Scientist: The target is a bacterial MIP18 family-like domain-containing protein: MHIEIDHSNPIALQVLQALKSVLDPELAISIVDLGLIYKIDIHNNKAVIIMTLTTMGCPLFSVMQQDIRQAALSVPEIQEAEIQLTFSPPWSPDKMSNNAKAQLGKF

The starting binder is a nanobody: QLQLVESGGGLVQAGGSLRLSCTASGSTRYMGWFRQGPGKEREFVAVIIWSSGRTYYVDSVKGRFTISRDNAKNTLYLQMNSLKSEDTAVYYCAAGSLSDYETTYWGKGTRVTVSS

Folding the sequences together gives this model.
């Protein structure tokens, strides 16, 4: 699991921390633990979050967008959140954290 | 192959109510409603996660629309209250099957027209 993020930027790290609480609506597993977040960029007061889905065209993406925006906006310095969807690279199970793999293995 | 059959659409005056139904031919992971208004892209309206019962809504319908289900009948409902002309659209039932995690199944749609 690897997220492209400026580790020297405390605002970016706060956005990442907030995103850890956002759950996939179906799996109820953190979207960070699922490996869905590829990159977090901060531009002034705007967070740009680059992410993927486990399957292309999933209609539940709209639910995640709402939750991701709310999480990013909970960081005081952030006034705008943009979510960009990508499948380059496509998601794979290798992107999951050990905790997420353990949770799915119990199903 | 999962089949979805919607009903309940019609013509209603602004401020009125309608109840949409959608019956699935088998068990689902989630069921929800999307709509497509004239000249617009299909947009999310509401979804219920079948196992947990958790519900989610687009902001523009919160407080006016209620999604619910009858587990025994594999039936999804959308109670639409305080309807506005902006709610005019074809409403589509959508579902994810337990047997095919990659496919989204869609109904044929039911038309809702809100007149002023």
């Amino acid at each position: 699991m690897h997220i492209e993020i400026d580790h020297s930027n405390p605002i970016a790290l706060q956005v990442l921390q907030a995103l850890k609480s956002v759950l996939d609506p179906e799996l109820a597993i953190s979207i960070v633990d699922l490996g869905l977040i590829y990159k977090i960029d901060i531009h002034n007061n705007k967070a740009v979050i680059i992410m993927t889905l486990t399957t292309m065209g999933c209609p539940l993406f709209s639910v995640m967008q709402q939750d991701i925006r709310q999480a990013a906006l909970s960081v005081p310095e952030i006034q705008e959140a943009e979510i960009q969807l990508t499948f380059s690279p496509p998601w794979s199970p290798d992107k999951m954290s050990n905790n997420a793999k353990a949770q799915l293995g119990k199903f | 192959q999962l089949q979805l059959v919607e009903s309940g659409g019609g013509l209603v005056q602004a401020g009125g109510s309608l109840r949409l139904s959608c019956t699935a031919s088998g068990s689902t992971r989630y069921m929800g409603w999307f709509r497509q208004g004239p000249g617009k892209e299909r947009e999310f309206v509401a979804v219920i996660i079948w196992s947990s019962g958790r519900t989610y809504y687009v902001d523009s319908v919160k407080g006016r629309f209620t999604i619910s289900r009858d587990n025994a009948k594999n039936t999804l409902y959308l109670q639409m209250n305080s309807l506005k002309s902006e709610d005019t659209a074809v409403y589509y039932c959508a579902a994810g099957s337990l047997s095919d995690y990659e496919t989204t199944y869609w109904g044929k749609g039911t038309r809702v027209t809100v007149s002023s």

Where do they meet?

Colleague: At target loops bearing Pro25, Glu26, Pro59 and Leu60, and a helix bearing Ser62, Val63 and Gln66. Numbering is sequential along each chain, without an antibody scheme. All structures and binding changes here are computed predictions, not observations.

Scientist: What about tryptophan in place of the binder's Tyr30, with proline in place of Tyr101?

Colleague: The pair is predicted to be helpful and becomes the working design. Trp30 keeps tyrosine's contacts with target Pro59 and Leu60, while position 101 grazes target Glu26 instead of Thr55. The binder shifts: its Arg54 gains a salt bridge to target Asp67, and its Arg29 trades a salt bridge with target Glu26 for a hydrogen bond to that residue's backbone. Neither swap can take sole credit.

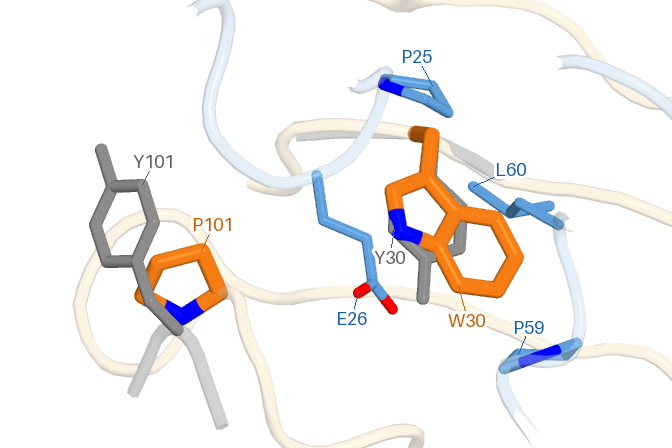
Trp30 and Pro101 (orange) replace tyrosines (gray, overlaid on the new pose) near target Pro25, Glu26, Pro59 and Leu60 (blue). Dashes in these pictures mark polar contacts in a single prediction; the text goes by what most predictions agree on, which may be fewer bonds.

Scientist: And glutamate in place of Arg29?

Colleague: That is predicted to be very harmful. Arginine lay against target Glu26 and bonded to its backbone; now no reliable pose emerges. The two acids plausibly repel.

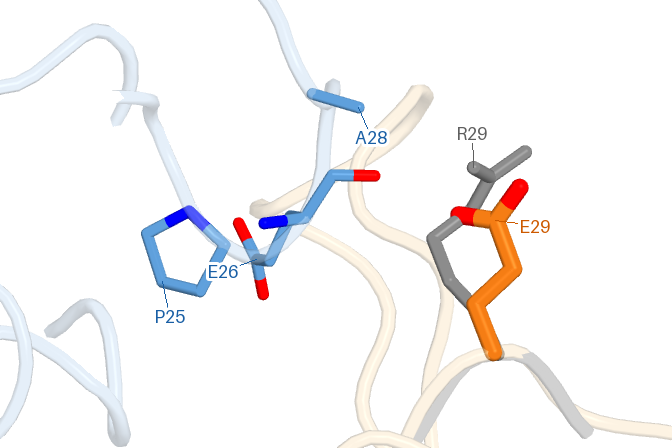
Glutamate replacing Arg29, overlaid near target Pro25, Glu26 and Ala28.

Scientist: Methionine in place of Trp30, with threonine in place of Tyr56?

Colleague: Together they are predicted to be severely damaging. Trp30 covered target Pro59 and Leu60, while Tyr56 lay along target Val63, Gln66 and Asp67, hydrogen-bonding to the last. Without both rings the binder has no convincing placement, though the blame cannot be divided.

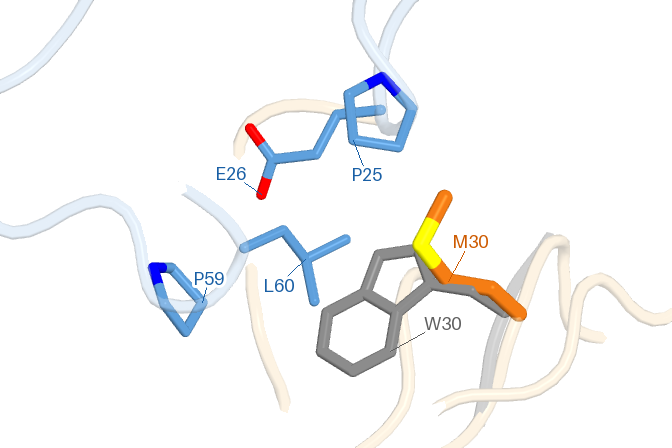
Methionine replacing Trp30, overlaid near target Pro59 and Leu60.

Scientist: What about just valine in place of Trp30?

Colleague: This swap is predicted to be very harmful, leaving the pose uncertain. A small, branched side chain probably cannot span target Pro59 and Leu60 as either aromatic ring did.

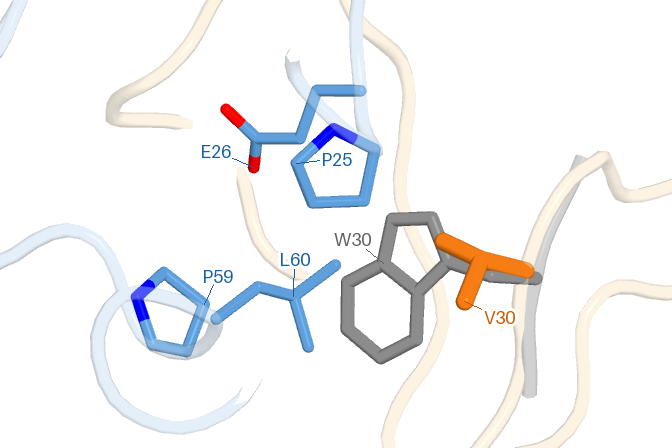
Valine replacing Trp30, overlaid near target Pro59 and Leu60.

Scientist: Serine in place of Thr104?

Colleague: It is predicted to be tolerated, without enough change to be kept. Threonine rested on target Pro59, which serine only brushes. Binder Trp106 now meets that proline, perhaps compensating for the missing methyl group.

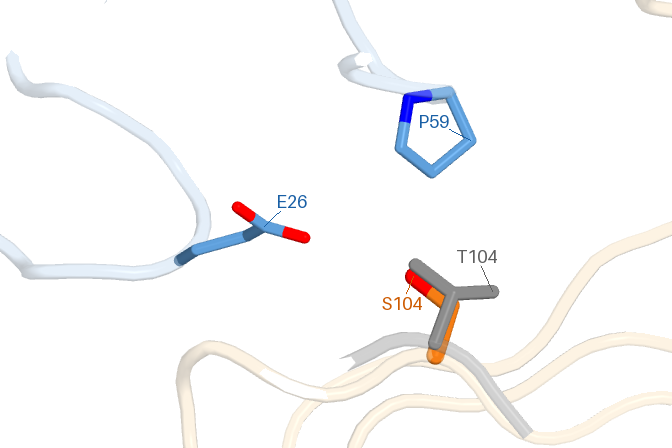
Serine replacing Thr104 near target Glu26 and Pro59.

Scientist: How does glutamate in place of Arg29 fare with phenylalanine in place of Glu102?

Colleague: The design is predicted to be highly damaging to binding, with no dependable pose. Glu102 had touched target Leu27 and hydrogen-bonded to Thr54. Since the Arg29 swap beside target Glu26 was already as disruptive alone, this says little about phenylalanine.

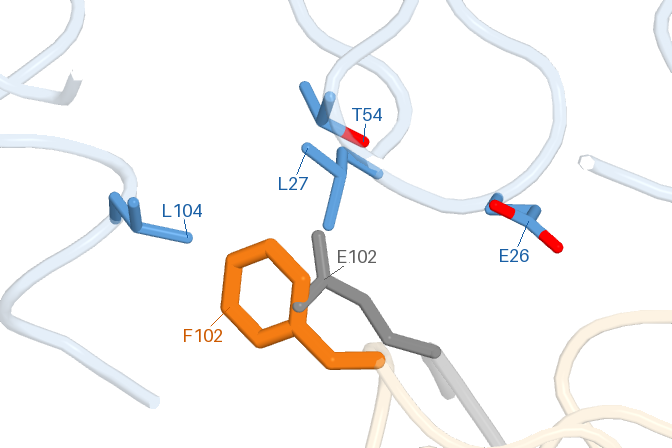
Phenylalanine replacing Glu102 near target Glu26, Leu27 and Thr54.

Scientist: Lysine in place of the binder's Arg54?

Colleague: Lysine is predicted to be advantageous and joins the working design. Both positive side chains form a salt bridge with target Asp67, so the contacts don't explain the gain.

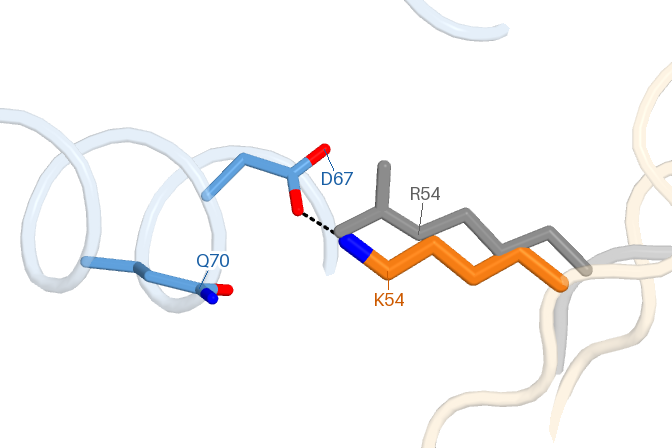
Lysine replacing Arg54 near target Asp67 and Gln70.

Scientist: And phenylalanine in place of Glu102 by itself?

Colleague: Alone, it is predicted to be very harmful. The ring still meets target Leu27, but binder Val47 loses target Val63. A rigid, wholly nonpolar group may fit poorly beside this partly polar patch.

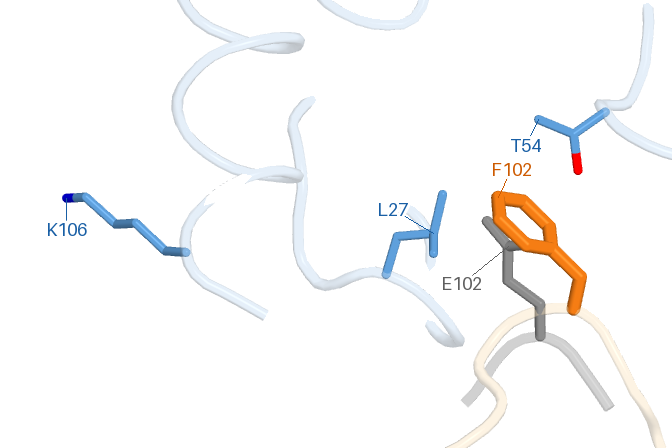
Phenylalanine replacing Glu102 near target Leu27, Thr54 and Lys106.

Scientist: Valine in place of Thr104?

Colleague: That is predicted to be harmful, although both residues sit against target Pro59. Valine keeps threonine's shape without its hydroxyl, whereas the tolerated serine kept the hydroxyl, so a small polar residue may suit this spot.

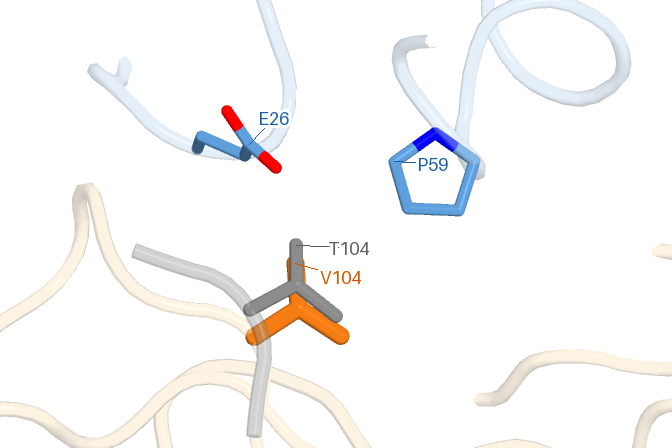
Valine replacing Thr104 near target Glu26 and Pro59.

Scientist: What does glycine in place of the binder's Ser97 do?

Colleague: It is predicted to be helpful and is carried forward. Neither residue makes lasting contact with the target, but binder Pro101 now settles against target Leu27. Glycine's backbone freedom may let the binder's loop adjust.

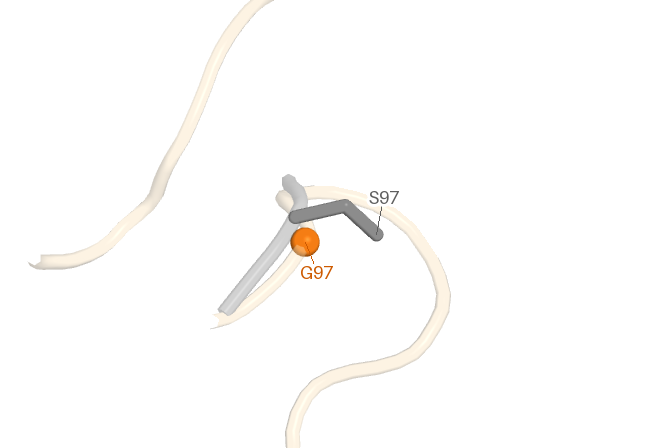
Glycine replacing Ser97, with no target residue close enough to draw.

Scientist: Suppose tyrosine returns in place of Pro101?

Colleague: The reversal is predicted to be damaging. Proline touched target Leu27 and Phe107; tyrosine reaches only Leu27. Binder Arg29 and Glu102 also lose packing against target Glu26 and Leu27, respectively. Proline's constrained backbone may hold the loop in a useful shape.

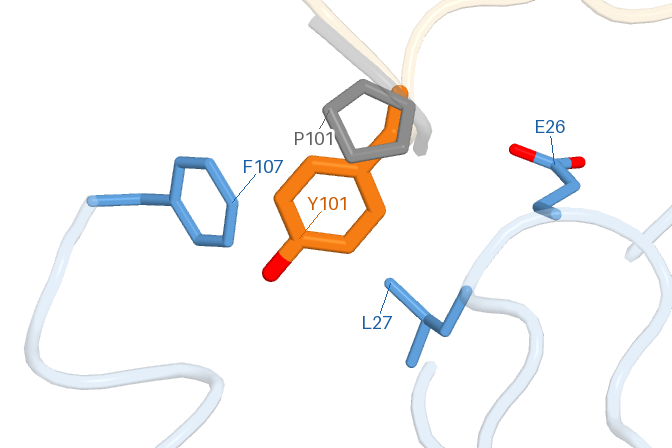
Tyrosine replacing Pro101 near target Glu26, Leu27 and Phe107.

Scientist: Arginine in place of Lys54, plus asparagine in place of Pro101?

Colleague: This combination is predicted to be very harmful. The salt bridge to target Asp67 survives, but asparagine misses target Phe107, and binder Val47 leaves target Leu60 and Val63. A polar amide may suit that hydrophobic spot poorly, though both swaps could contribute.

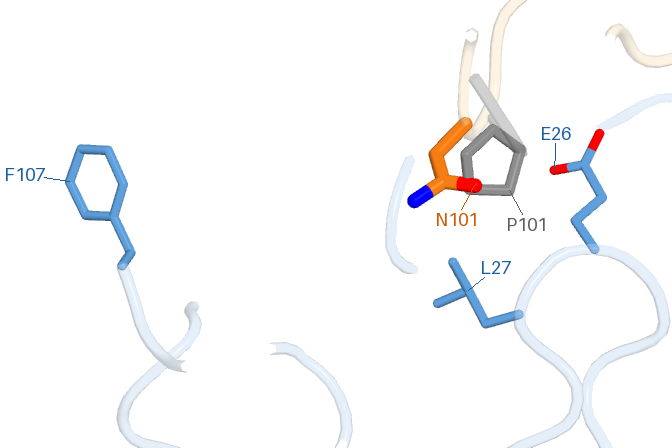
Asparagine replacing Pro101 near target Glu26, Leu27 and Phe107.

Scientist: How about tyrosine in place of Glu102?

Colleague: Tyrosine is predicted to be harmful. It removes a negative charge near target Glu26, forms a backbone hydrogen bond with that residue, and touches target Leu27 and Thr54. Glutamate's hydrogen bond to Thr54 disappears, however, and the ring may be awkward to accommodate.

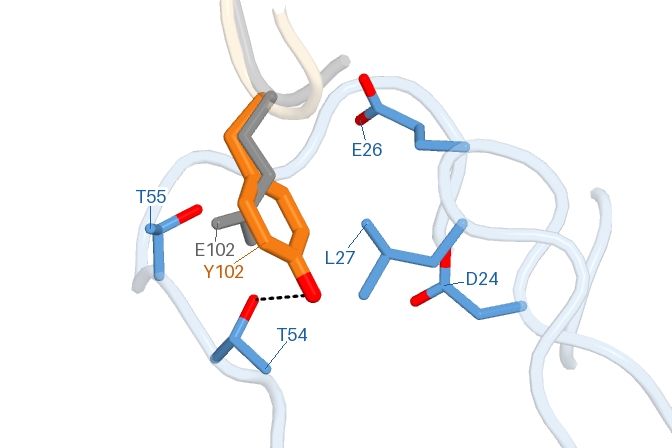
Tyrosine replacing Glu102 near target Glu26, Leu27 and Thr54.

Scientist: Methionine in place of Val47, with tryptophan in place of Ile49?

Colleague: These swaps are predicted to be severely damaging, and no trustworthy pose remains. Val47 nestled against target Leu60 and Val63, while Ile49 skimmed target Pro25. Either larger replacement, or both, may crowd the interface.

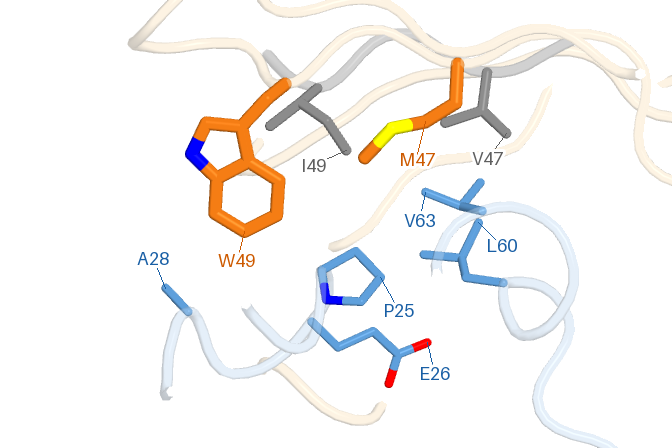
Methionine and tryptophan replacing Val47 and Ile49, overlaid near target Pro25, Leu60 and Val63.

Scientist: And arginine in place of Glu102?

Colleague: The charge reversal is predicted to be harmless, but brings no clear gain, so glutamate stays. Arginine keeps the contact with target Leu27, shedding both the hydrogen bond to Thr54 and the like-charge pairing with Glu26. Those effects may cancel. Set beside the aromatics, this suggests that a flexible chain with a polar tip matters more than the sign of its charge.

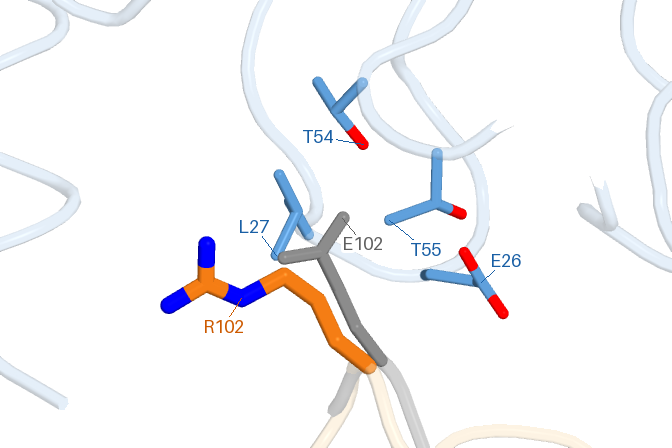
Arginine replacing Glu102 near target Glu26, Leu27 and Thr54.

Scientist: Tyrosine in place of Trp30, with arginine in place of Ser51?

Colleague: The pair is predicted to be very harmful. Tyrosine still covers target Pro59 and Leu60, and neither residue at 51 consistently reaches the target. Yet the binder shifts: its Arg29 returns to a salt bridge with target Glu26, while its Lys54 loses target Asp67. This resembles the starting arrangement, suggesting tryptophan helps set the pose, though Arg51 could also be responsible.

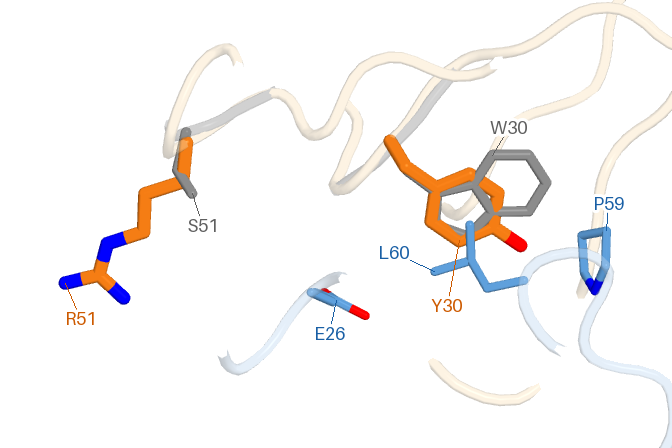
Tyrosine and arginine replacing Trp30 and Ser51 near target Glu26, Pro59 and Leu60, with the old binder overlaid on the new pose.

Scientist: Glutamate in place of Thr104?

Colleague: That is predicted to be highly damaging. The binder adopts a different pose, with glutamate hydrogen-bonding to target Asn98 and Asn99. Threonine's partner, target Pro59, offers a charge nothing to pair with, which may explain the move.

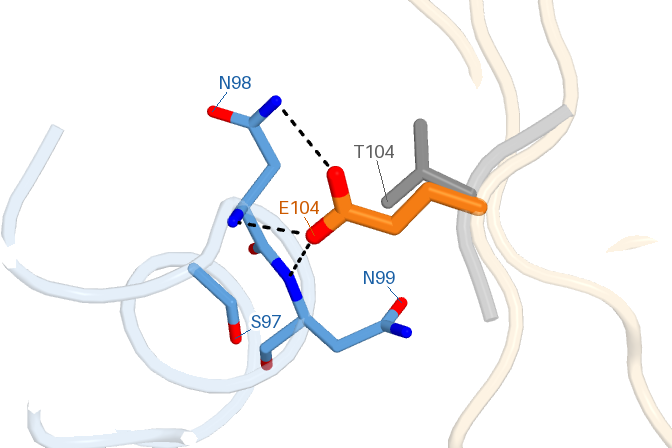
Glutamate replacing Thr104 near target Ser97, Asn98 and Asn99, with the old binder overlaid on the new pose.

Scientist: Methionine in place of Pro101, with tyrosine in place of Thr104?

Colleague: Together they are predicted to be harmful. Tyrosine reaches target Cys58 as well as Pro59, but methionine keeps only target Leu27, losing Phe107. Binder Arg29 also loses its hydrogen bond to target Glu26, and Val47 and Tyr56 lose some packing on the target helix. The new contacts apparently don't repay those losses.

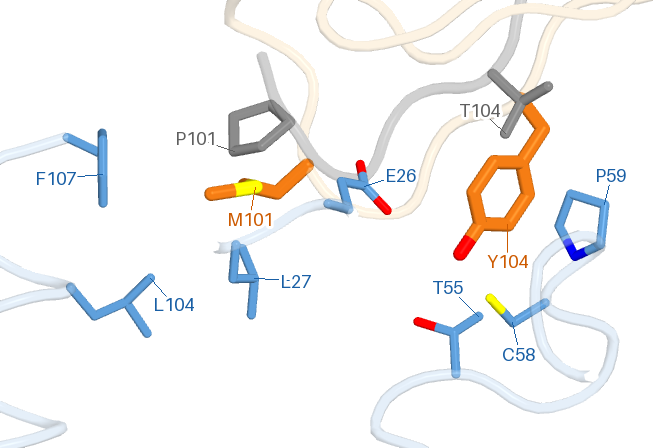
Methionine and tyrosine replacing Pro101 and Thr104 near target Leu27, Cys58, Pro59 and Phe107.

Scientist: Which design is best overall?

Colleague: The working design carrying Trp30, Lys54, Gly97 and Pro101. It is predicted to bind far better than the start, with moderate confidence in its interface: QLQLVESGGGLVQAGGSLRLSCTASGSTRWMGWFRQGPGKEREFVAVIIWSSGKTYYVDSVKGRFTISRDNAKNTLYLQMNSLKSEDTAVYYCAAGGLSDPETTYWGKGTRVTVSS

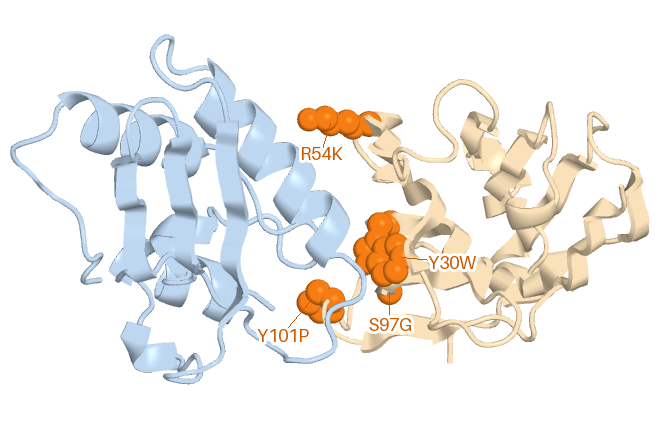
The final complex, with the target pale blue, the binder pale orange and the changed side chains as orange spheres.

Scientist: So what does this target want from a binder?

Colleague: The predictions favor a hydrophobic center: a broad aromatic at binder position 30 over target Pro59 and Leu60, with Phe34 also on Pro59, Phe44 on target Ser62 and Val63, and compact Val47 on Leu60 and Val63. Along the target helix, they favor binder Tyr56, a backbone hydrogen bond from binder Tyr57 to Gln66, and lysine at 54 opposite Asp67.

At the target's loops, they favor binder Arg29 beside Glu26, proline at 101 against Leu27 and Phe107, and a flexible charged residue at 102 on Leu27. Glycine suits binder position 97, and threonine or serine suits 104.

They disfavor glutamate at binder positions 29 or 104, valine at 30 or 104, phenylalanine or tyrosine at 102, and enlarging 47 and 49 together.